A phenylalanine on a helix stands out in an otherwise arginine-rich site on our target, a YARHG domain-containing protein from Cyanophyceae. The binder is a nanobody that reaches this site mainly through its CDR2 and CDR3 loops. All structures here are modelled, and every verdict on binding is a prediction drawn from them, with nothing measured.

Target sequence, possibly a single domain: MGYGWLSQRRITEAELDGRNALSLDLLRNAVFARHGRRFVNSTLQDYFNSQPWYTPRYNPEQFPARLLTPIERHNVDTILRYQERTGQRYF

Starting nanobody: QVQLQESGGGLVQAGGSLRLSCAASGGTISTYAVGWFRQAPGKEREFVAASGRSGGSTYYADSVRGRFTISRDNAKNTVYLEMNSLKPEDTAVYYCAATKNLDAFEEFQLEYKFWGQGTQVTVSS

Computed backbone of the complex, before any changes:
């Protein structure tokens, strides 16, 4: 399970119910990890380094934001709106 | 905590130029990612341009790419938005914003913790 569903369909806030702050942050950052973004935060980098689907390709400052599709942008925004409403930011 | 103050707004004719400044105090802006956002009357606030920390990549909304340039002057602890070839559609209150989270997605306003109070830009035809 490489978080592929975050790139394939638009999610709802209801699908995020029951997740804790860490899980939400990992989910949101997985969208970027799927495109090979390296991370500044060592906990994020260690987590994604442990994922067999993760292939680091870009230093954080050089990540091409245009790689994100409209579905992916929607899903990142949905997670951020949920996190703002619930106060669930880990990082 | 960093505090941000925008300046440089005003009235300008279509085709004209303005440079907005985002002056920071209480923190060193070179260690923050900085974004510019704008809000026209009756519309939601939208992304304009962003810079990762000093030396990082820059990002632009499609509507301003090629016309606007974000830049930094670390000695003055200030970030600029140079706006050229202005159009009436660029009329808005412009806000600068900053975050220390360098894994933040710079185009999303919800990633930014610190916000200026805004400066009005009005482009007349």
């Amino acid at each position: 399970m490489g978080y592929g569903w975050l790139s394939q369909r638009r999610i709802t806030e209801a699908e995020l119910d029951g997740r804790n702050a860490l899980s939400l942050d990992l989910l949101r950052n997985a969208v970027f990890a799927r495109h090979g973004r390296r991370f500044v935060n060592s906990t994020l980098q260690d987590y994604f380094n442990s994922q067999p689907w993760y292939t680091p390709r870009y230093n954080p400052e050089q990540f091409p934001a245009r790689l994100l599709t409209p579905i992916e942008r929607h899903n990142v925004d949905t997670i951020l709106r949920y996190q703002e409403r619930t106060g669930q930011r880990y990082f | 905590q960093v505090q941000l103050q925008e300046s440089g707004g005003g009235l300008v004719q279509a085709g004209g130029s303005l440079r907005l400044s985002c002056a920071a105090s209480g923190g060193t802006i070179s260690t923050y990612a900085v974004g510019w956002f704008r809000q026209a009357p009756g519309k939601e606030r939208e992304f304009v341009a962003a810079s990762g920390r000093s030396g990082g990549s820059t990002y632009y909304a499609d509507s301003v790419r090629g016309r606007f340039t974000i830049s930094r002057d670390n000695a003055k602890n200030t970030v600029y938005l140079e706006m050229n070839s202005l159009k009436p559609e660029d009329t808005a209150v412009y806000y600068c914003a900053a975050t220390k989270n360098l894994d933040a997605f710079e185009e999303f306003q919800l990633e930014y913790k610190f916000w200026g109070q805004g400066t009005q830009v009005t482009v007349s035809s």

Numbering is sequential along each chain and follows no antibody scheme. Each round mutates the running best, initially the starting nanobody.

## Round 1: Positions 101 and 110

N101→G/L110→T alters CDR3, where N101 grazes target R89 and L110 rests against the helical target residues L80, R81 and E84. The pair comes out far behind in the prediction. No reliable binding pose emerges. Lost leucine packing or a looser loop could be responsible, but the effects cannot be separated.

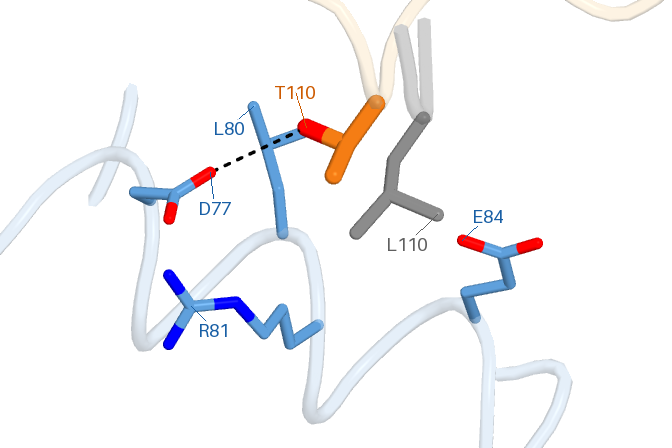
L110→T beside target L80, R81 and E84, with the old side chain gray, the new one orange and target residues blue. Dashes in these pictures mark polar contacts in a single prediction; some don't hold up in repeat predictions, and the text doesn't count them.

## Round 2: Isoleucine at 108

F108→I replaces a CDR3 ring lying across target R73, V76, D77 and L80. In the prediction, it comes out behind. Isoleucine reaches only L80, and binder E111 loses its salt bridge to target R28. Those losses need not be the cause: a side chain branched near the backbone may simply fit awkwardly.

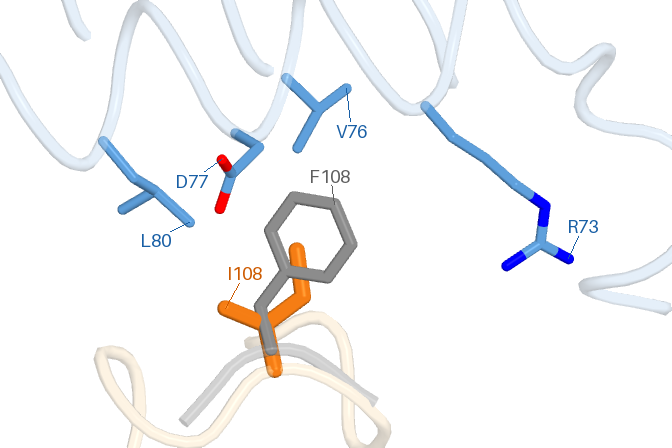
F108→I with target R73, V76, D77 and L80.

## Round 3: Aspartate at 105

In CDR3, F105 nestles against target F32, A65 and L68. F105→D comes out behind the running best in the prediction. Aspartate keeps only the F32 contact, and its charge is probably costly to bury in this nonpolar patch.

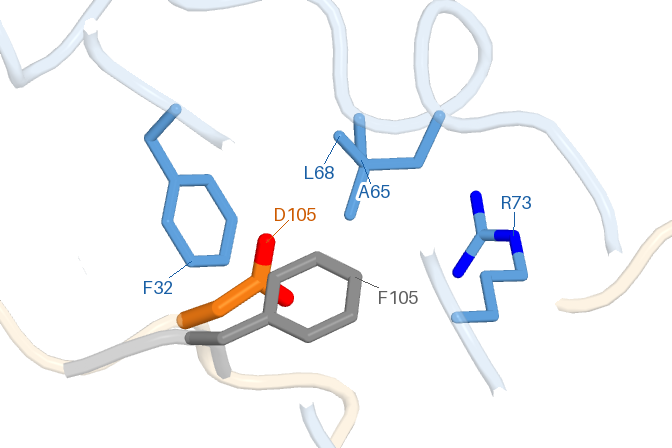
F105→D with target F32, A65 and L68.

## Round 4: Serine at 108

F108→S again replaces the ring covering target R73, V76, D77 and L80. This mutation comes out ahead in the prediction and joins the running best. Serine only brushes L80, and the bridge from binder E111 to target R28 disappears, as it does with isoleucine. The contacts do not explain the gain; perhaps a small polar residue lets the loop settle more comfortably.

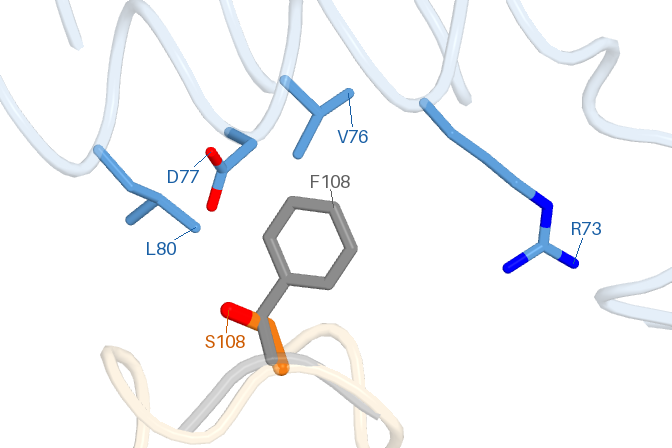
F108→S with target R73, V76, D77 and L80.

## Round 5: Positions 103 and 104

D103→I/A104→E changes neighbors in CDR3. In the running best, D103 forms a salt bridge with target R37, fits against F39, V40 and L44, and hydrogen-bonds to the backbone of V40 and N41. Binder A104 just reaches R37.

The variant lands far behind in the prediction, without a dependable pose. Isoleucine cannot reproduce the aspartate's polar bonds, a plausible cause, although the added glutamate may contribute.

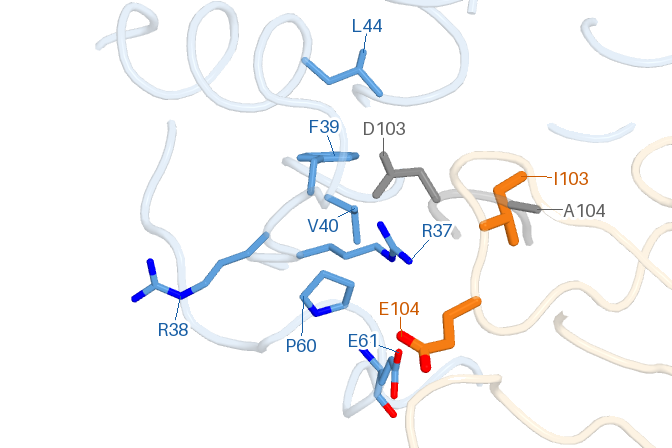
D103→I/A104→E laid onto the earlier design's pose, near target R37, F39, V40 and L44.

## Round 6: Arginine at 107

E107→R reverses the charge of a CDR3 residue that pairs with target R73. The prediction puts it behind. Binder F105 gains contact with R73, but the salt bridge gives way to neighboring positive charges, which probably repel.

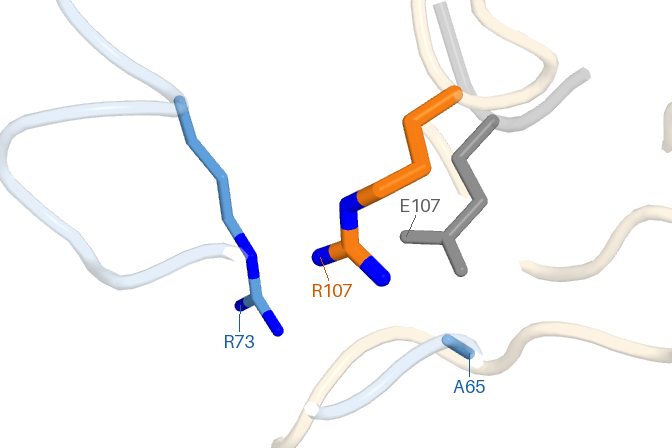
E107→R with target A65 and R73.

## Round 7: Positions 103 and 111

D103→Y/E111→R replaces two CDR3 acids: D103 engages the target loop from R37 to N41, while E111 touches target L80 and pairs with R89. Together they come out far behind in the prediction. The nanobody cannot be placed with confidence. Losing acids beside target arginines is a likely reason, though neither mutation is isolated.

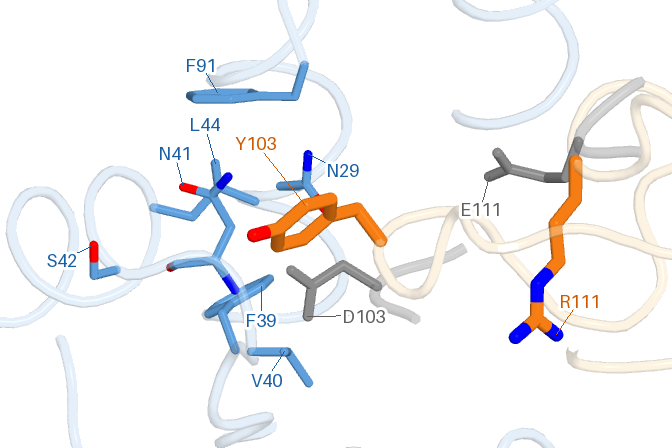
D103→Y/E111→R laid onto the earlier design's pose, with target F39, V40, N41 and F91.

## Round 8: Glutamine at 105

F105→Q exchanges the ring, now resting on target F32 and L68, for a neutral amide. It falls far behind in the prediction, and no convincing complex forms. Since glutamine is uncharged, the patch seems to need more than the absence of charge, probably a broad nonpolar face.

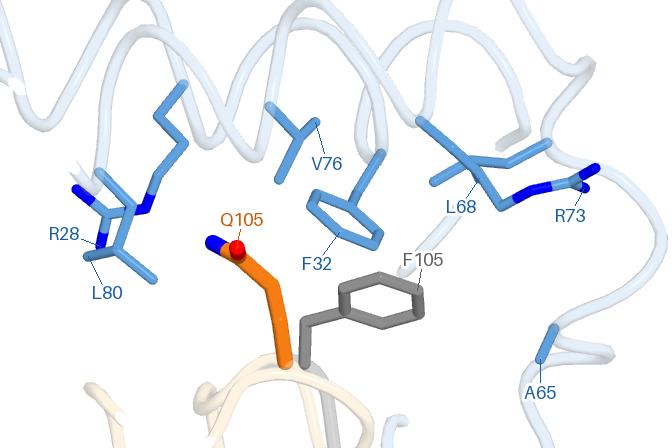
F105→Q with target F32, A65 and L68.

## Round 9: Methionine at 103

D103→M changes only the aspartate that bonds to target R37 and the backbone of V40 and N41. The design comes out far behind in the prediction, its placement uncertain. Methionine could offer packing but cannot replace a carboxylate, suggesting that these polar bonds anchor CDR3.

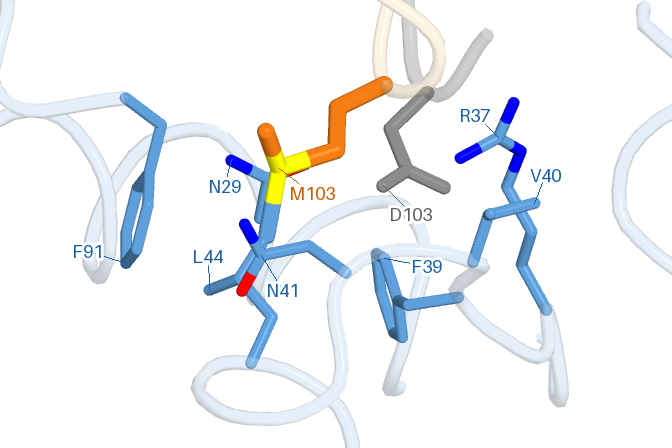
D103→M with target R37, F39, V40 and N41.

## Round 10: Positions 105 and 108

F105→V/S108→T puts branched residues where F105 meets target F32 and L68 and where S108 skims target L80. The prediction leaves this pair far behind. There is no trustworthy pose to inspect. Valine may be too short to replace the ring, and threonine may add a cost of its own.

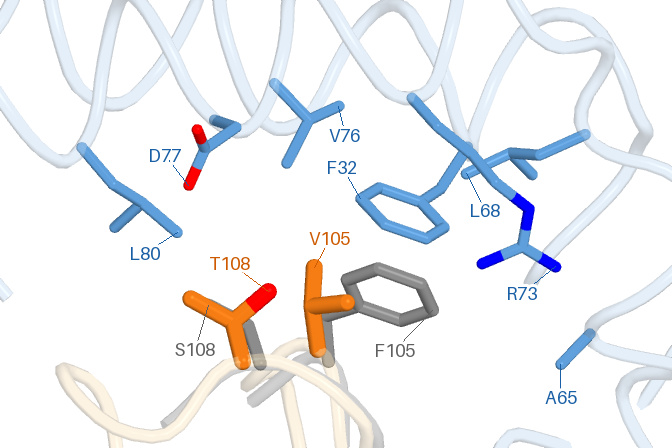
F105→V/S108→T with target F32, L68, D77 and L80.

## Round 11: Positions 103 and 105

D103→E/F105→Y lengthens the acid at the target's R37 loop and adds a hydroxyl to the ring on target F32 and L68. This variant comes out behind in the prediction.

Both residues keep their contacts. Binder E107 also meets target A65, and binder S108 hydrogen-bonds to target D77. Farther away, salt bridges from binder R53 to target E61 and from binder D62 to target R66 vanish, as does the close approach of binder R65 to the like-charged R66. The larger side chains may shift the whole nanobody.

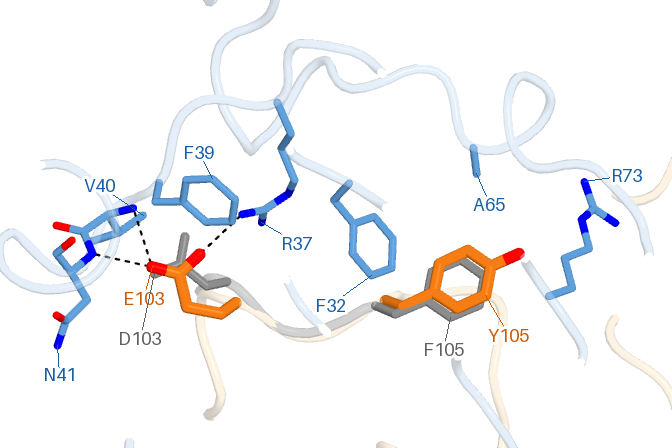
D103→E/F105→Y with target F32, R37, V40 and N41.

## Round 12: Positions 105 and 110

F105→I/L110→Y removes the ring touching target F32 and L68 and introduces one where leucine meets target L80 and R81. In the prediction, the result is far behind, with no settled pose. Both positions remain largely hydrophobic, so shape probably matters, though either mutation could be responsible.

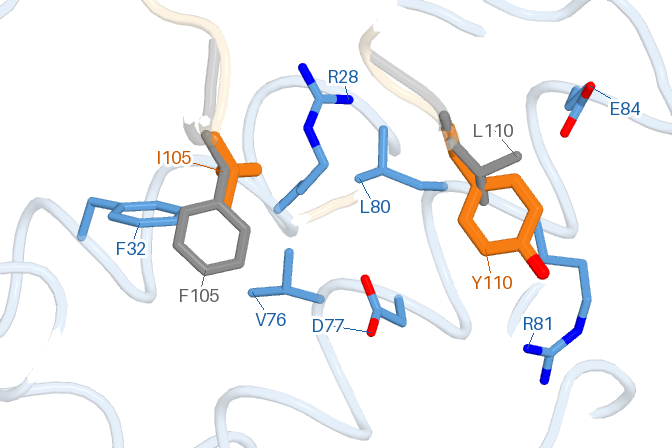
F105→I/L110→Y with target F32, L80, R81 and E84.

## Round 13: Threonine at 57, valine at 102

S57→T/L102→V spans both loops. In CDR2, S57 hydrogen-bonds to the backbone of target E61; in CDR3, L102 touches target V40 and bonds through its backbone to R37. The combination comes out behind in the prediction.

T57 preserves the serine's bonds, while V102 keeps V40 but loses the R37 bond. Binder R53 also loses its bridge to E61. These losses may outweigh new contacts from binder D103 to R37 and from binder S108 and L110 to target D77.

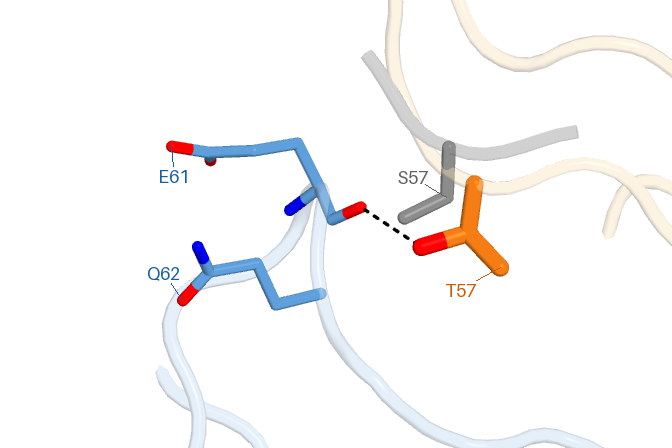
S57→T with target E61 and Q62.

## Round 14: Threonine at 57, glycine at 102

S57→T/L102→G changes the same serine beside target E61 and the same leucine beside target V40 and R37. It comes out ahead in the prediction, and both mutations enter the running best.

T57 again preserves its bonds. G102 gives up V40 but retains the backbone bond to R37. Only position 102 differs from the previous variant, so glycine is favored over valine, perhaps because backbone geometry matters more here than packing. The threonine's own contribution is unknown.

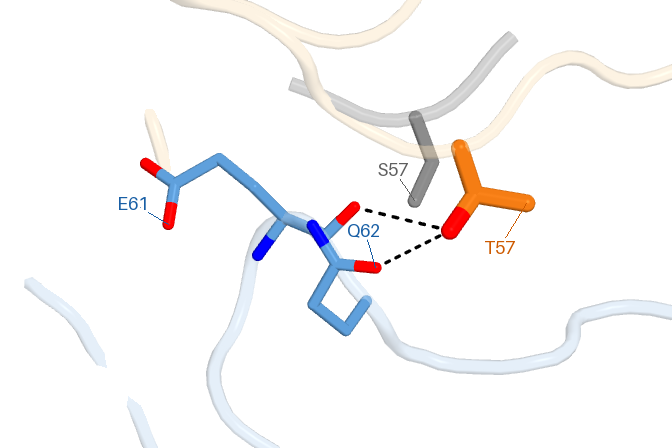
S57→T beside target E61 and Q62.

## Round 15: Positions 107 and 111

E107→D/E111→V shortens the acid paired with target R73 and removes the one contacting target R89 and L80. The design drops far behind in the prediction and lacks a credible pose. Aspartate may fall short of R73, and valine cannot form a salt bridge; their separate costs are unresolved.

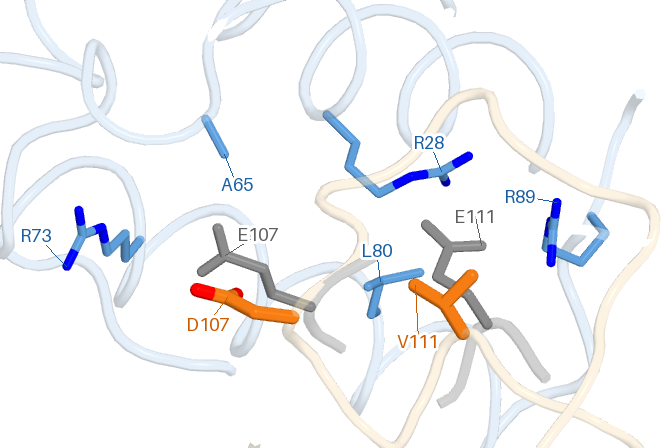
E107→D/E111→V with target R73, L80 and R89.

## Round 16: Tryptophan at 107

E107→W swaps the partner of target R73 for a large aromatic residue. It comes out far behind in the prediction. Tryptophan lies against target A65 and R73, and binder S108 gains a hydrogen bond to target D77. Apparently these additions cannot make up for the lost charge pairing or the extra bulk.

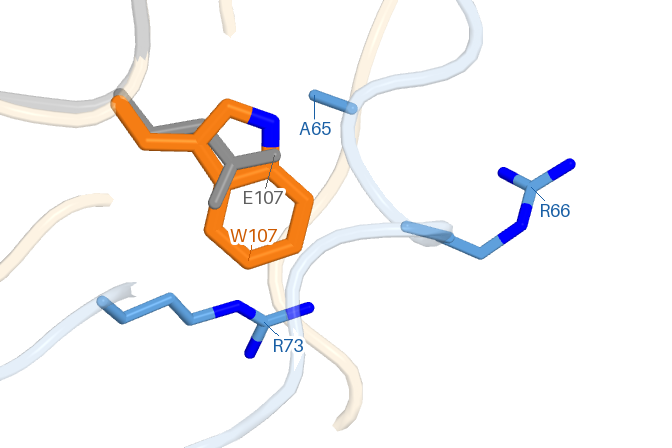
E107→W with target A65, R66 and R73.

## Round 17: Positions 108 and 110

S108→G/L110→K alters the serine grazing target L80 and the leucine against L80 and R81. The prediction places the pair far behind, with no well-defined binding arrangement. Lysine may be repelled by R81, or glycine may loosen the loop.

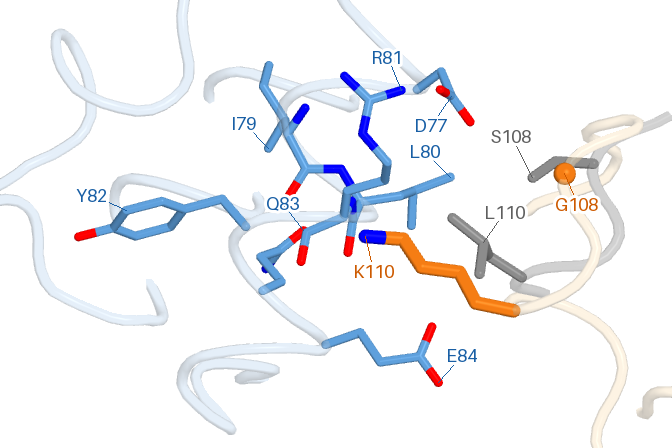
S108→G/L110→K laid onto the earlier design's pose, near target D77, L80, R81 and E84.

## Round 18: Phenylalanine at 59

Y59→F removes the hydroxyl from a CDR2 tyrosine that touches target A65 and hydrogen-bonds to the backbone of target F63. It comes out about level in the prediction, and the running best keeps tyrosine. The ring still meets A65, so the missing bond seems to contribute little.

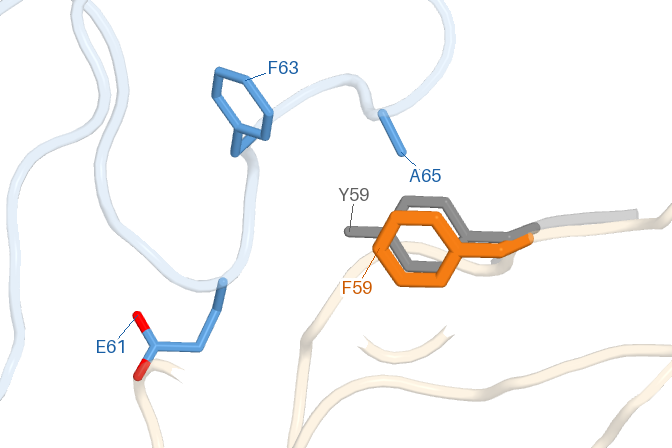
Y59→F with target E61, F63 and A65.

## Round 19: Positions 52 and 56

G52→T/G56→S adds hydroxyl side chains to CDR2, where G52 has no lasting target contact and G56 only skirts target E61. The pair comes out ahead in the prediction and becomes the running best.

T52 lies against E61 and hydrogen-bonds to it, while S56 bonds to the E61 backbone and to target Q62. Binder R53 and S54 gain backbone bonds to E61, and S54 adds a side-chain bond, although binder T57 loses its backbone-to-backbone link. The richer network probably explains the gain, which cannot be assigned to either mutation alone.

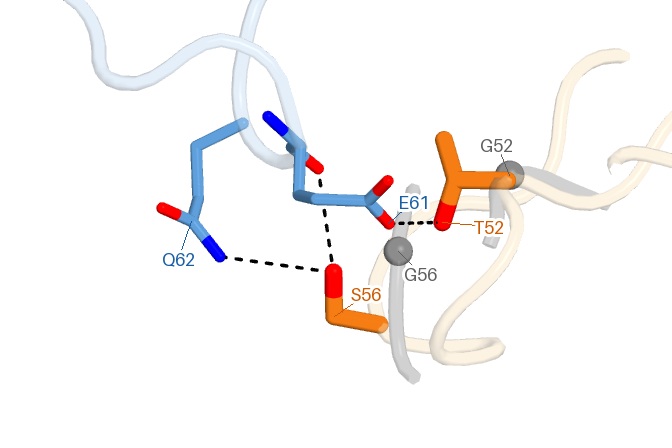
G52→T/G56→S with target E61 and Q62.

## What the target wants

The overall best design carries G52→T/G56→S/S57→T/L102→G/F108→S. It comes out far ahead of the start in the prediction, with a confidently modelled interface.

Final nanobody: QVQLQESGGGLVQAGGSLRLSCAASGGTISTYAVGWFRQAPGKEREFVAASTRSGSTTYYADSVRGRFTISRDNAKNTVYLEMNSLKPEDTAVYYCAATKNGDAFEESQLEYKFWGQGTQVTVSS

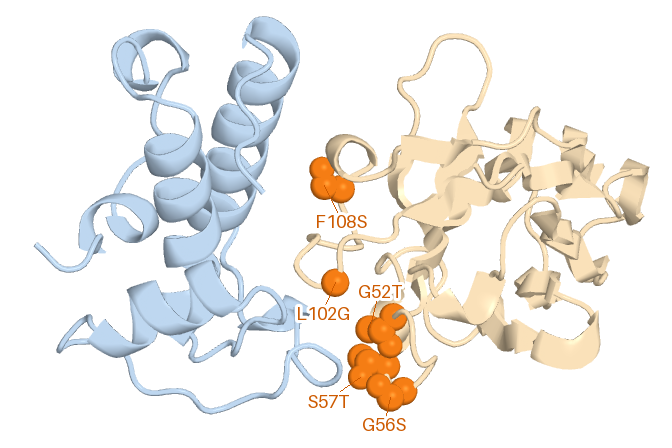
The whole final complex, with the target pale blue, the binder pale orange and side chains that differ from the start as orange spheres.

In CDR3, the predictions favor aspartate at 103, bonded to target R37 and the V40 and N41 backbone; phenylalanine at 105, against target F32 and L68; and glutamate at 107, facing target R73. They also support keeping binder L110 on target L80 and R81 and binder E111 beside target R89, although those positions change only in paired mutations.

Around this core, the predictions favor small residues: glycine at 102, serine at 108, and threonine at 52 together with serine at 56 to hydrogen-bond around target E61 and Q62. Either tyrosine or phenylalanine serves at 59. They disfavor hydrophobic replacements at 103, loss of the ring at 105, and positive charge or aromatic bulk at 107. More packing is not automatically better for predicted binding, since the favored residues at 102 and 108 touch less of the target than those they replace.